Student: An arginine on a target loop stands out at this site, beside a strand and a helix. The target is a YprB ribonuclease H-like domain-containing protein from Methylacidiphilum, and the design is a 67-residue minibinder.

Target: MATKHIVYLDVETQNSASEVGGWQKKHLMRISIAVIYSSLHNKYFIFREEEIDQLLAMLRESDCIVGFNILGFDIPVLDSYSVFSLSTLPCIDLLFDIEKRISRRIKLEQLARATLGIGKTAHGLQALRWWKEGKLLDIAEYCCYDVKITKLLHEYGVKNGKVYYFNENGIKEPIPVNWKID

Starting design: MISEFSKEEKEKILEFLKKLLNTDPDKKDEIKKFLKDFENKSFSEIISFFFNVFDIEVASELKKYLE

A model of the two together, with the target as the first chain:
Amino acid sequence: MATKHIVYLDVETQNSASEVGGWQKKHLMRISIAVIYSSLHNKYFIFREEEIDQLLAMLRESDCIVGFNILGFDIPVLDSYSVFSLSTLPCIDLLFDIEKRISRRIKLEQLARATLGIGKTAHGLQALRWWKEGKLLDIAEYCCYDVKITKLLHEYGVKNGKVYYFNENGIKEPIPVNWKID
Amino acid sequence: MISEFSKEEKEKILEFLKKLLNTDPDKKDEIKKFLKDFENKSFSEIISFFFNVFDIEVASELKKYLE
Repeated sequence: MATKHIVYLDVETQNSASEVGGWQKKHLMRISIAVIYSSLHNKYFIFREEEIDQLLAMLRESDCIVGFNILGFDIPVLDSYSVFSLSTLPCIDLLFDIEKRISRRIKLEQLARATLGIGKTAHGLQALRWWKEGKLLDIAEYCCYDVKITKLLHEYGVKNGKVYYFNENGIKEPIPVNWKID
Repeated sequence: MISEFSKEEKEKILEFLKKLLNTDPDKKDEIKKFLKDFENKSFSEIISFFFNVFDIEVASELKKYLE
């Protein structure tokens, strides 16, 4: 059996939806840094806006794209760079899947903390500030870390059939998941 | 704002990698291979190398070295 090529994806933008006049204008948000982790190559790939065609080619070659809110953010933003619709590519969106199961949107940080015992040191809005300050390396580091956490969370869910979050009372609760890619 | 590393920045990165080559034997072969044709490496290739070959903490040290 051929090994599945899984790509873990996260992107950061130059502008927020608010800054460009709303989500309907997401084509104006523009990529600052995009990162994937490729299970086939066992490595991270980092892309600037001028390199997005290479990213798109890798997404099309993959068997599955895994991410966190990628159906709600990353894929729609990237779609403005593609002549072909990216919405037909196989995806597992961990946020969408968890939301479907428990009727709540849980932040990646909260899932990582409860499931993996690890935290995040920066917030997503910081990448917008770093762009304006010309701090491209900080954006890349942040984006790589989010891809790493997403990958670890996905792998944990595949291995264990569940992930965790802390409920409103601070109690760790399981969320059954089925994220195996065949 | 989006640019390649300057010539000066690439020279600093080269010196940093040479230092690691002399002090990190586990990464020696990967660093040597990367240094071939280093003058033509792009921003994305260099940053990818650091995140793939070293942990995030070493990449943070690179940021401090370039400042």

How do they meet?

Tutor: Every structure and outcome here is computed, and none is measured. That arginine, target R48, forms a salt bridge with binder E4. The binder's third helix lies along the target strand, and its fourth meets the target helix.

Student: The first trial makes the binder substitutions I56M and K63H. I56 touches target E141 and Y145; K63 touches target L137 and pairs with D138 and E141. Does binding survive intact?

Tutor: Yes, it is predicted to stay about the same, and neither is kept. M56 meets target C144, Y145 and K148, while H63 trades the salt bridges for a hydrogen bond to target E141. Gains may offset losses.

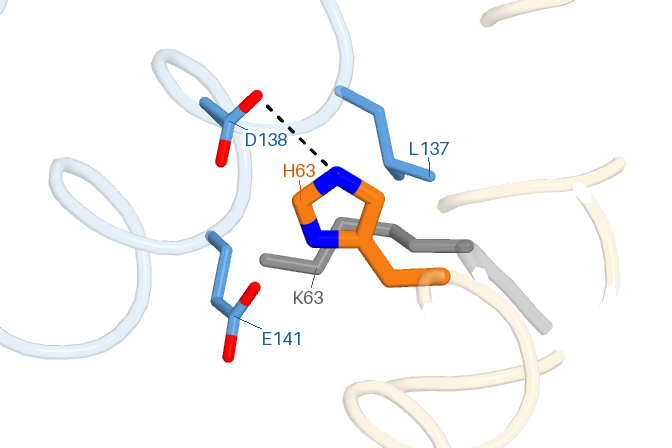
K63H, with the old side chain gray, the new one orange, and target L137, D138 and E141 blue. These views use one predicted model apiece and draw its polar contacts as dashes; the description keeps to bonds found in a majority of the models.

Student: F43 rests against target R48 and L136, and S44 hydrogen-bonds to target E51. Is F43L with S44Y bad news?

Tutor: Yes, predicted binding weakens, so both are dropped. The variant cannot be placed reliably, leaving no contacts to explain why.

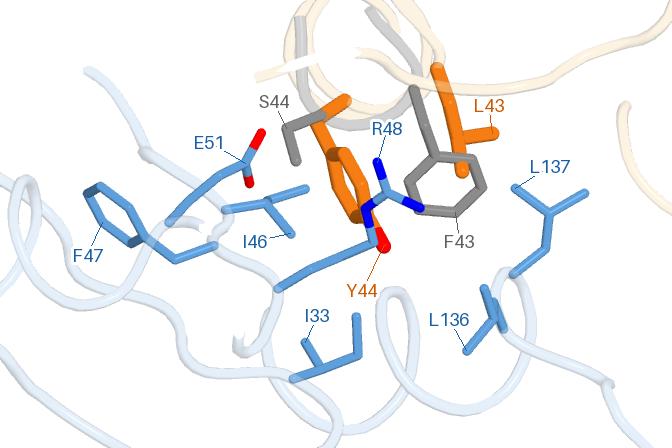
S44Y and F43L near target R48, E51, L136 and L137.

Student: S48 hydrogen-bonds to the backbone of target I46. Verdict on S48Q?

Tutor: Beneficial in the prediction, and it enters the working design. Glutamine keeps that bond and also lies against target F45 and I46. Its greater length probably covers more of the strand.

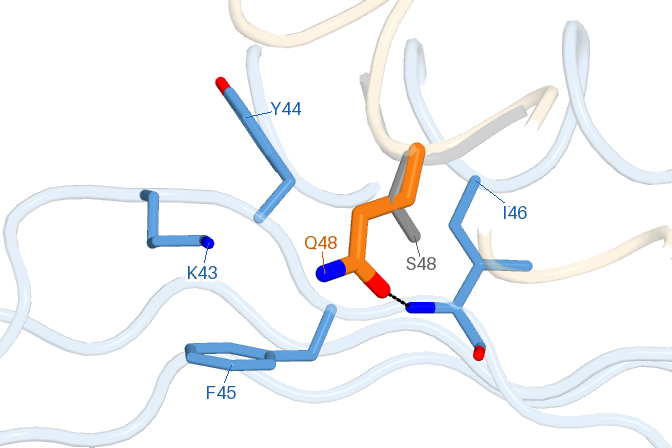
S48Q beside target K43, Y44, F45 and I46.

Student: S3 bonds through its backbone to target R48, and I47 touches target I46 and L137. Do S3G and I47V make a stronger binder or a weaker one?

Tutor: A stronger one, as modelled, and both stay. Their contacts persist, while binder I56 leaves target E141. That does not explain the gain or reveal which substitution matters.

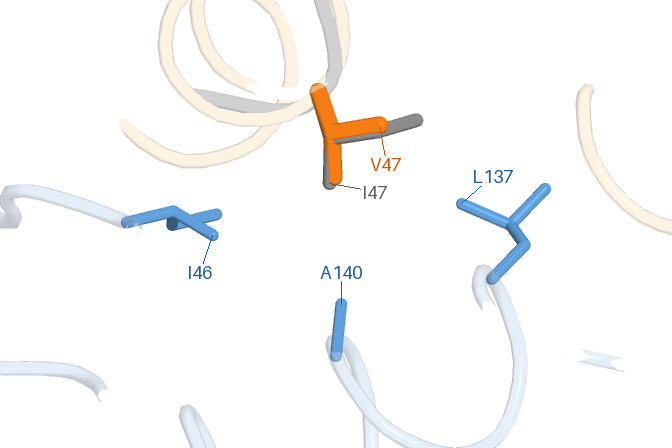
I47V near target I46, L137 and A140.

Student: Q48 and N52 lie along the target strand, bonding to its backbone at I46 and Y44 respectively. How do Q48E and N52I alter the interaction?

Tutor: The predicted interaction is greatly diminished, and both are discarded. The binder shifts: E48 pairs with target K43 and bonds to the backbone of target Y44, while I52 merely touches that tyrosine. Binder G3 and S44 lose their bonds to target R48 and E51. Isoleucine's side chain cannot hydrogen-bond, and the new charge may pull the helix along, so either could be responsible.

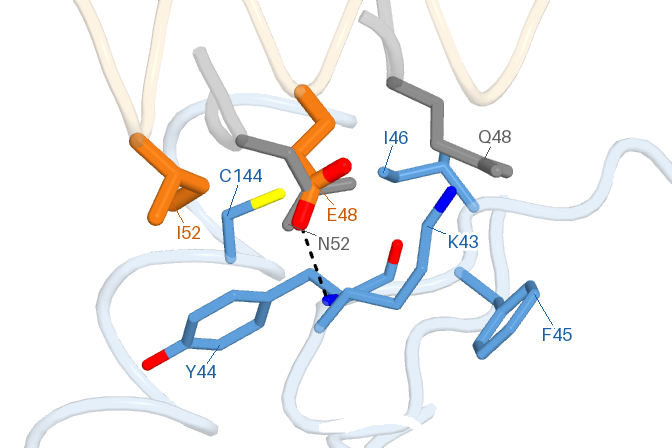
Q48E and N52I beside target K43, Y44, F45 and I46.

Student: F43 touches target R48, L136 and L137, and F51 touches target E141 and C144. Does binding survive F43A with F51I?

Tutor: No, it is predicted to weaken sharply, so both phenylalanines remain. A43 has no lasting contact, I51 meets target Y44 and C144, and binder K63 loses its salt bridge to target E141. Removing two rings probably sacrifices buried surface.

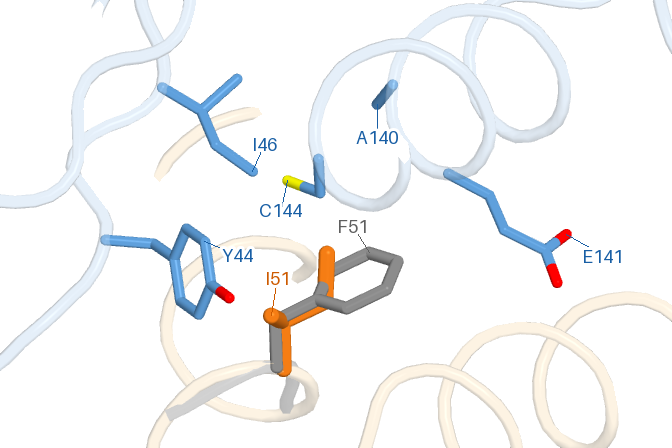
F51I near target Y44, E141 and C144.

Student: S42 grazes target E51, and E67 sits near the similarly charged target D138. Is S42T with E67A bad news?

Tutor: Neither good nor bad in the prediction, so the working design stands. T42 still grazes target E51, and A67 makes no stable contact. Any repulsion relieved seems minor.

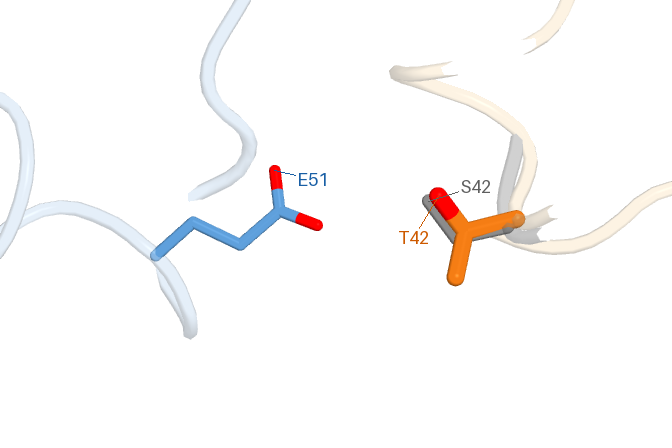
S42T beside target E51.

Student: Now S42T, again at the fringe by target E51, comes with F50L. F50 has no regular target partner. Verdict?

Tutor: Beneficial, as computed, and both are kept. Neither gains contacts, but binder F43 reaches target A140 and binder I56 reaches target E141 and C144, while binder S60 loses its bond to target E141. The helices may settle differently. The previous trial hints that F50L matters more, without isolating it.

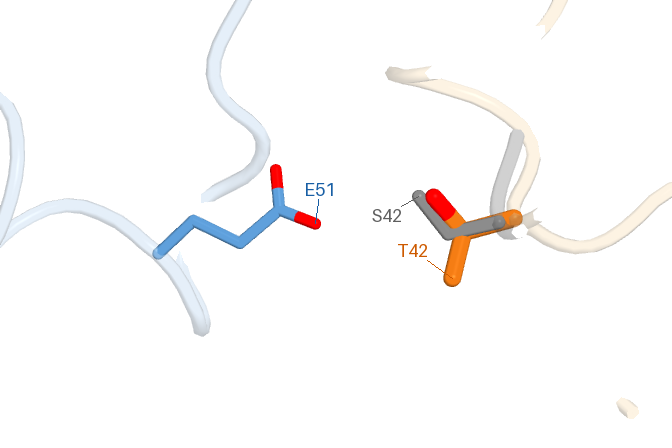
S42T with target E51.

Student: I2 bonds through its backbone to target R48, and V47 touches target I46 and L137. Is the I2P, V47L variant stronger or weaker?

Tutor: Neither; predicted binding is equivalent, and it is set aside. P2 keeps the bond, L47 loses target I46, and binder Q48 loses target Y44. Extra bulk at 47 brings no evident advantage.

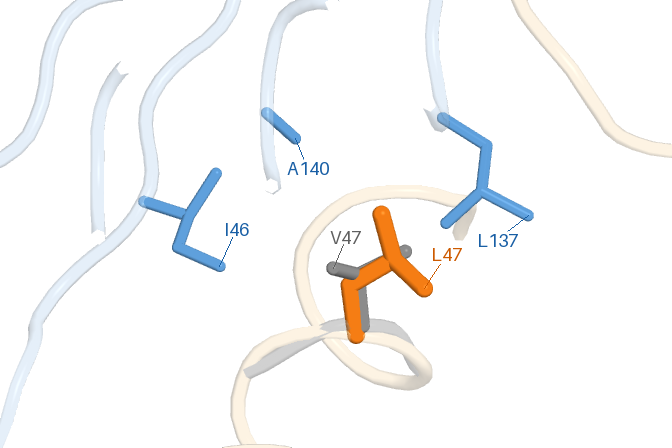
V47L near target I46, L137 and A140.

Student: F43 nestles among target R48, L136, L137 and A140, while K63 pairs with target D138 and E141. How do F43I and K63E alter the interaction?

Tutor: It is greatly diminished in the prediction, and neither stays. I43 reaches only target R48 and L136. E63 bonds to the backbone of target D138, but loses both salt bridges and puts negative charge beside that acid. Poorer packing and repulsion could both contribute.

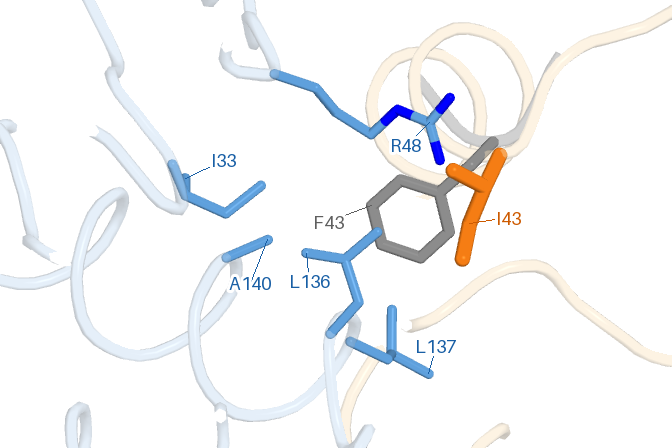
F43I among target R48, L136, L137 and A140.

Student: E67 currently has no lasting target contact. Does binding survive E67A alone?

Tutor: Yes, intact by prediction, though the substitution is not adopted. Alanine also lacks a partner, and binder I56 picks up target Y44. The terminal side chain appears dispensable.

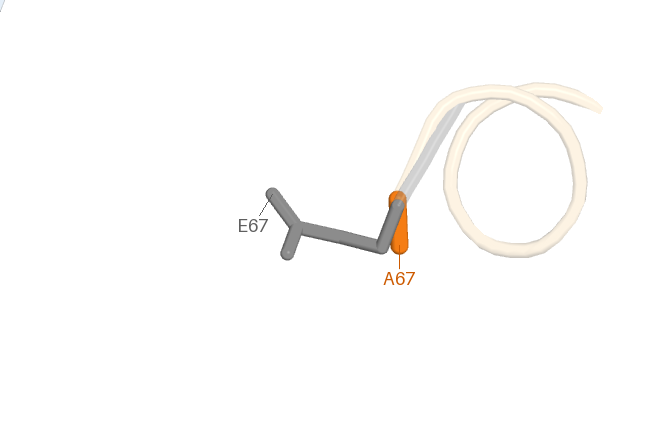
E67A, with no target residue near enough to draw.

Student: N40 sits in a loop without engaging the target. Is N40E bad news?

Tutor: No, expected binding hardly changes, and N40 remains. Glutamate finds no partner either, which probably explains the indifference.

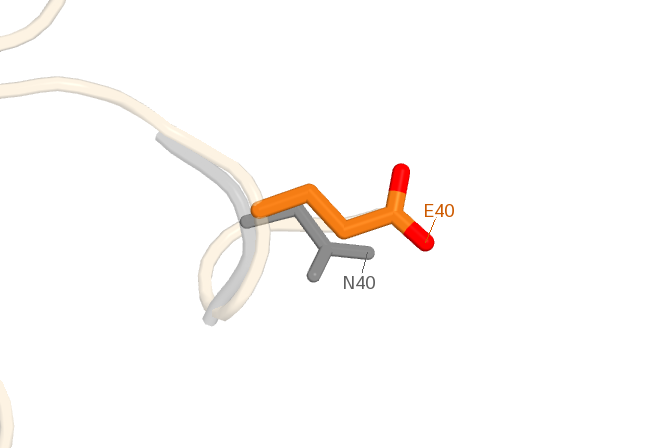
N40E, with no target residue within drawing range.

Student: G3 bonds through its backbone to target R48, and K63 bridges target D138 and E141. Verdict on G3Y with K63H?

Tutor: Strongly detrimental, as modelled, so both are dropped. Y3 keeps the bond and adds target W131 and L136, but H63 forms no salt bridges. Binder F43 also loses target A140, and binder A59 loses target E141. K63H is tolerated alongside I56M, so lost charge may not be the whole story; the bulky tyrosine may disturb the fit.

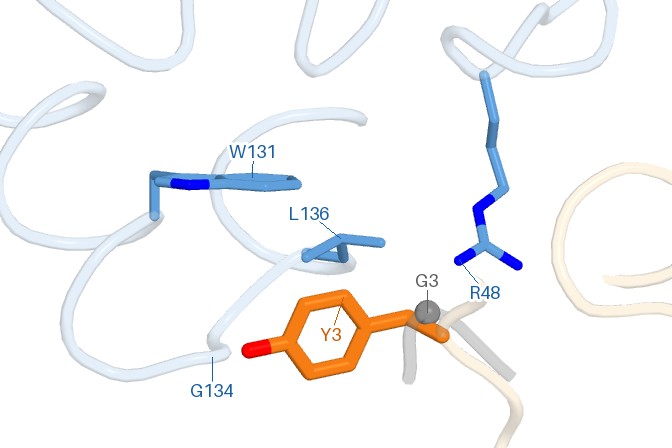
G3Y near target R48, W131 and L136.

Student: F43 touches target R48, L136, L137 and A140. Does F43L alone give a stronger binder or a weaker one?

Tutor: A weaker one, by prediction, so F43 stays. Leucine retains only target L136, and binder F51 loses target I46. This trial isolates position 43 and suggests that the broad ring spans a patch that smaller side chains cannot, consistent with the alanine and isoleucine variants.

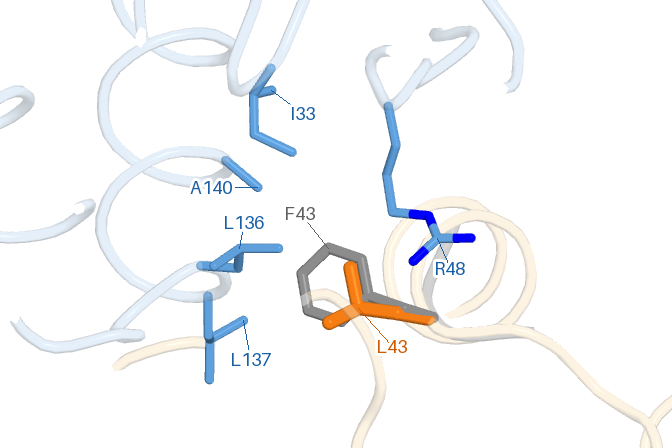
F43L among target R48, L136, L137 and A140.

Student: E39 has no stable target contact, while E57 forms a salt bridge with target K148. How do E39K and E57S alter the interaction?

Tutor: They leave the predicted interaction essentially unaltered and are not kept. Neither new residue engages the target, so that salt bridge probably contributes little.

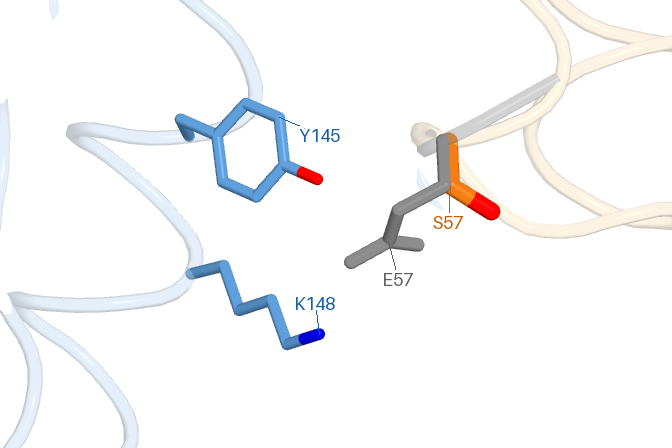
E57S near target Y145 and K148.

Student: Neither D55, in a loop, nor V58, in the fourth helix, holds on to the target. Does binding survive D55G with V58I?

Tutor: Yes, and it is predicted to improve, so both are kept. Neither makes a lasting contact, but binder I56 gains target Y44 while binder F51 loses target A140. Glycine may ease the turn, or isoleucine may steady the helix; the contacts do not settle it.

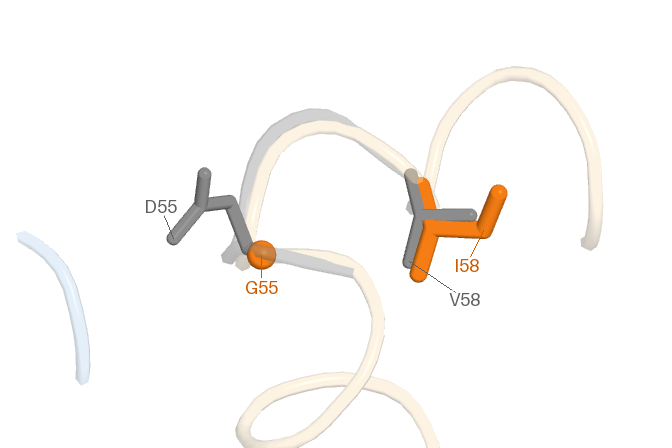
D55G and V58I, with no target residue close enough to show.

Student: Which design is best overall?

Tutor: The one carrying S3G, S42T, I47V, S48Q, F50L, D55G and V58I. It is predicted to bind far better than the start, with a confidently modelled interface.

Final design: MIGEFSKEEKEKILEFLKKLLNTDPDKKDEIKKFLKDFENKTFSEIVQFLFNVFGIEIASELKKYLE

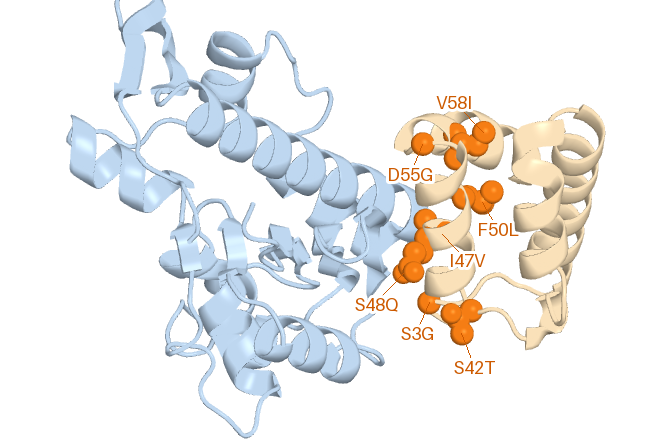
The final complex, with the target pale blue, the binder pale orange and the changed side chains as orange spheres.

Student: What does this target want from a binder?

Tutor: The predictions favor phenylalanine at binder position 43, spanning target R48, L136, L137 and A140. Along the target strand they favor neutral amides, binder Q48 and probably N52, which both pack and hydrogen-bond to the backbone. Hydrophobic binder V47, F51 and I56 cover the target helix, and positive K63 complements target D138 and E141. At the edge, binder G3 and E4 hold target R48, and binder S44 bonds to target E51.

They disfavor smaller aliphatic side chains at 43. Paired substitutions also caution against acids at 48 or 63, isoleucine at 51 or 52, and tyrosine at 3 or 44, though none is isolated. Positions without direct contacts deserve attention too, since changes there accompany predicted gains.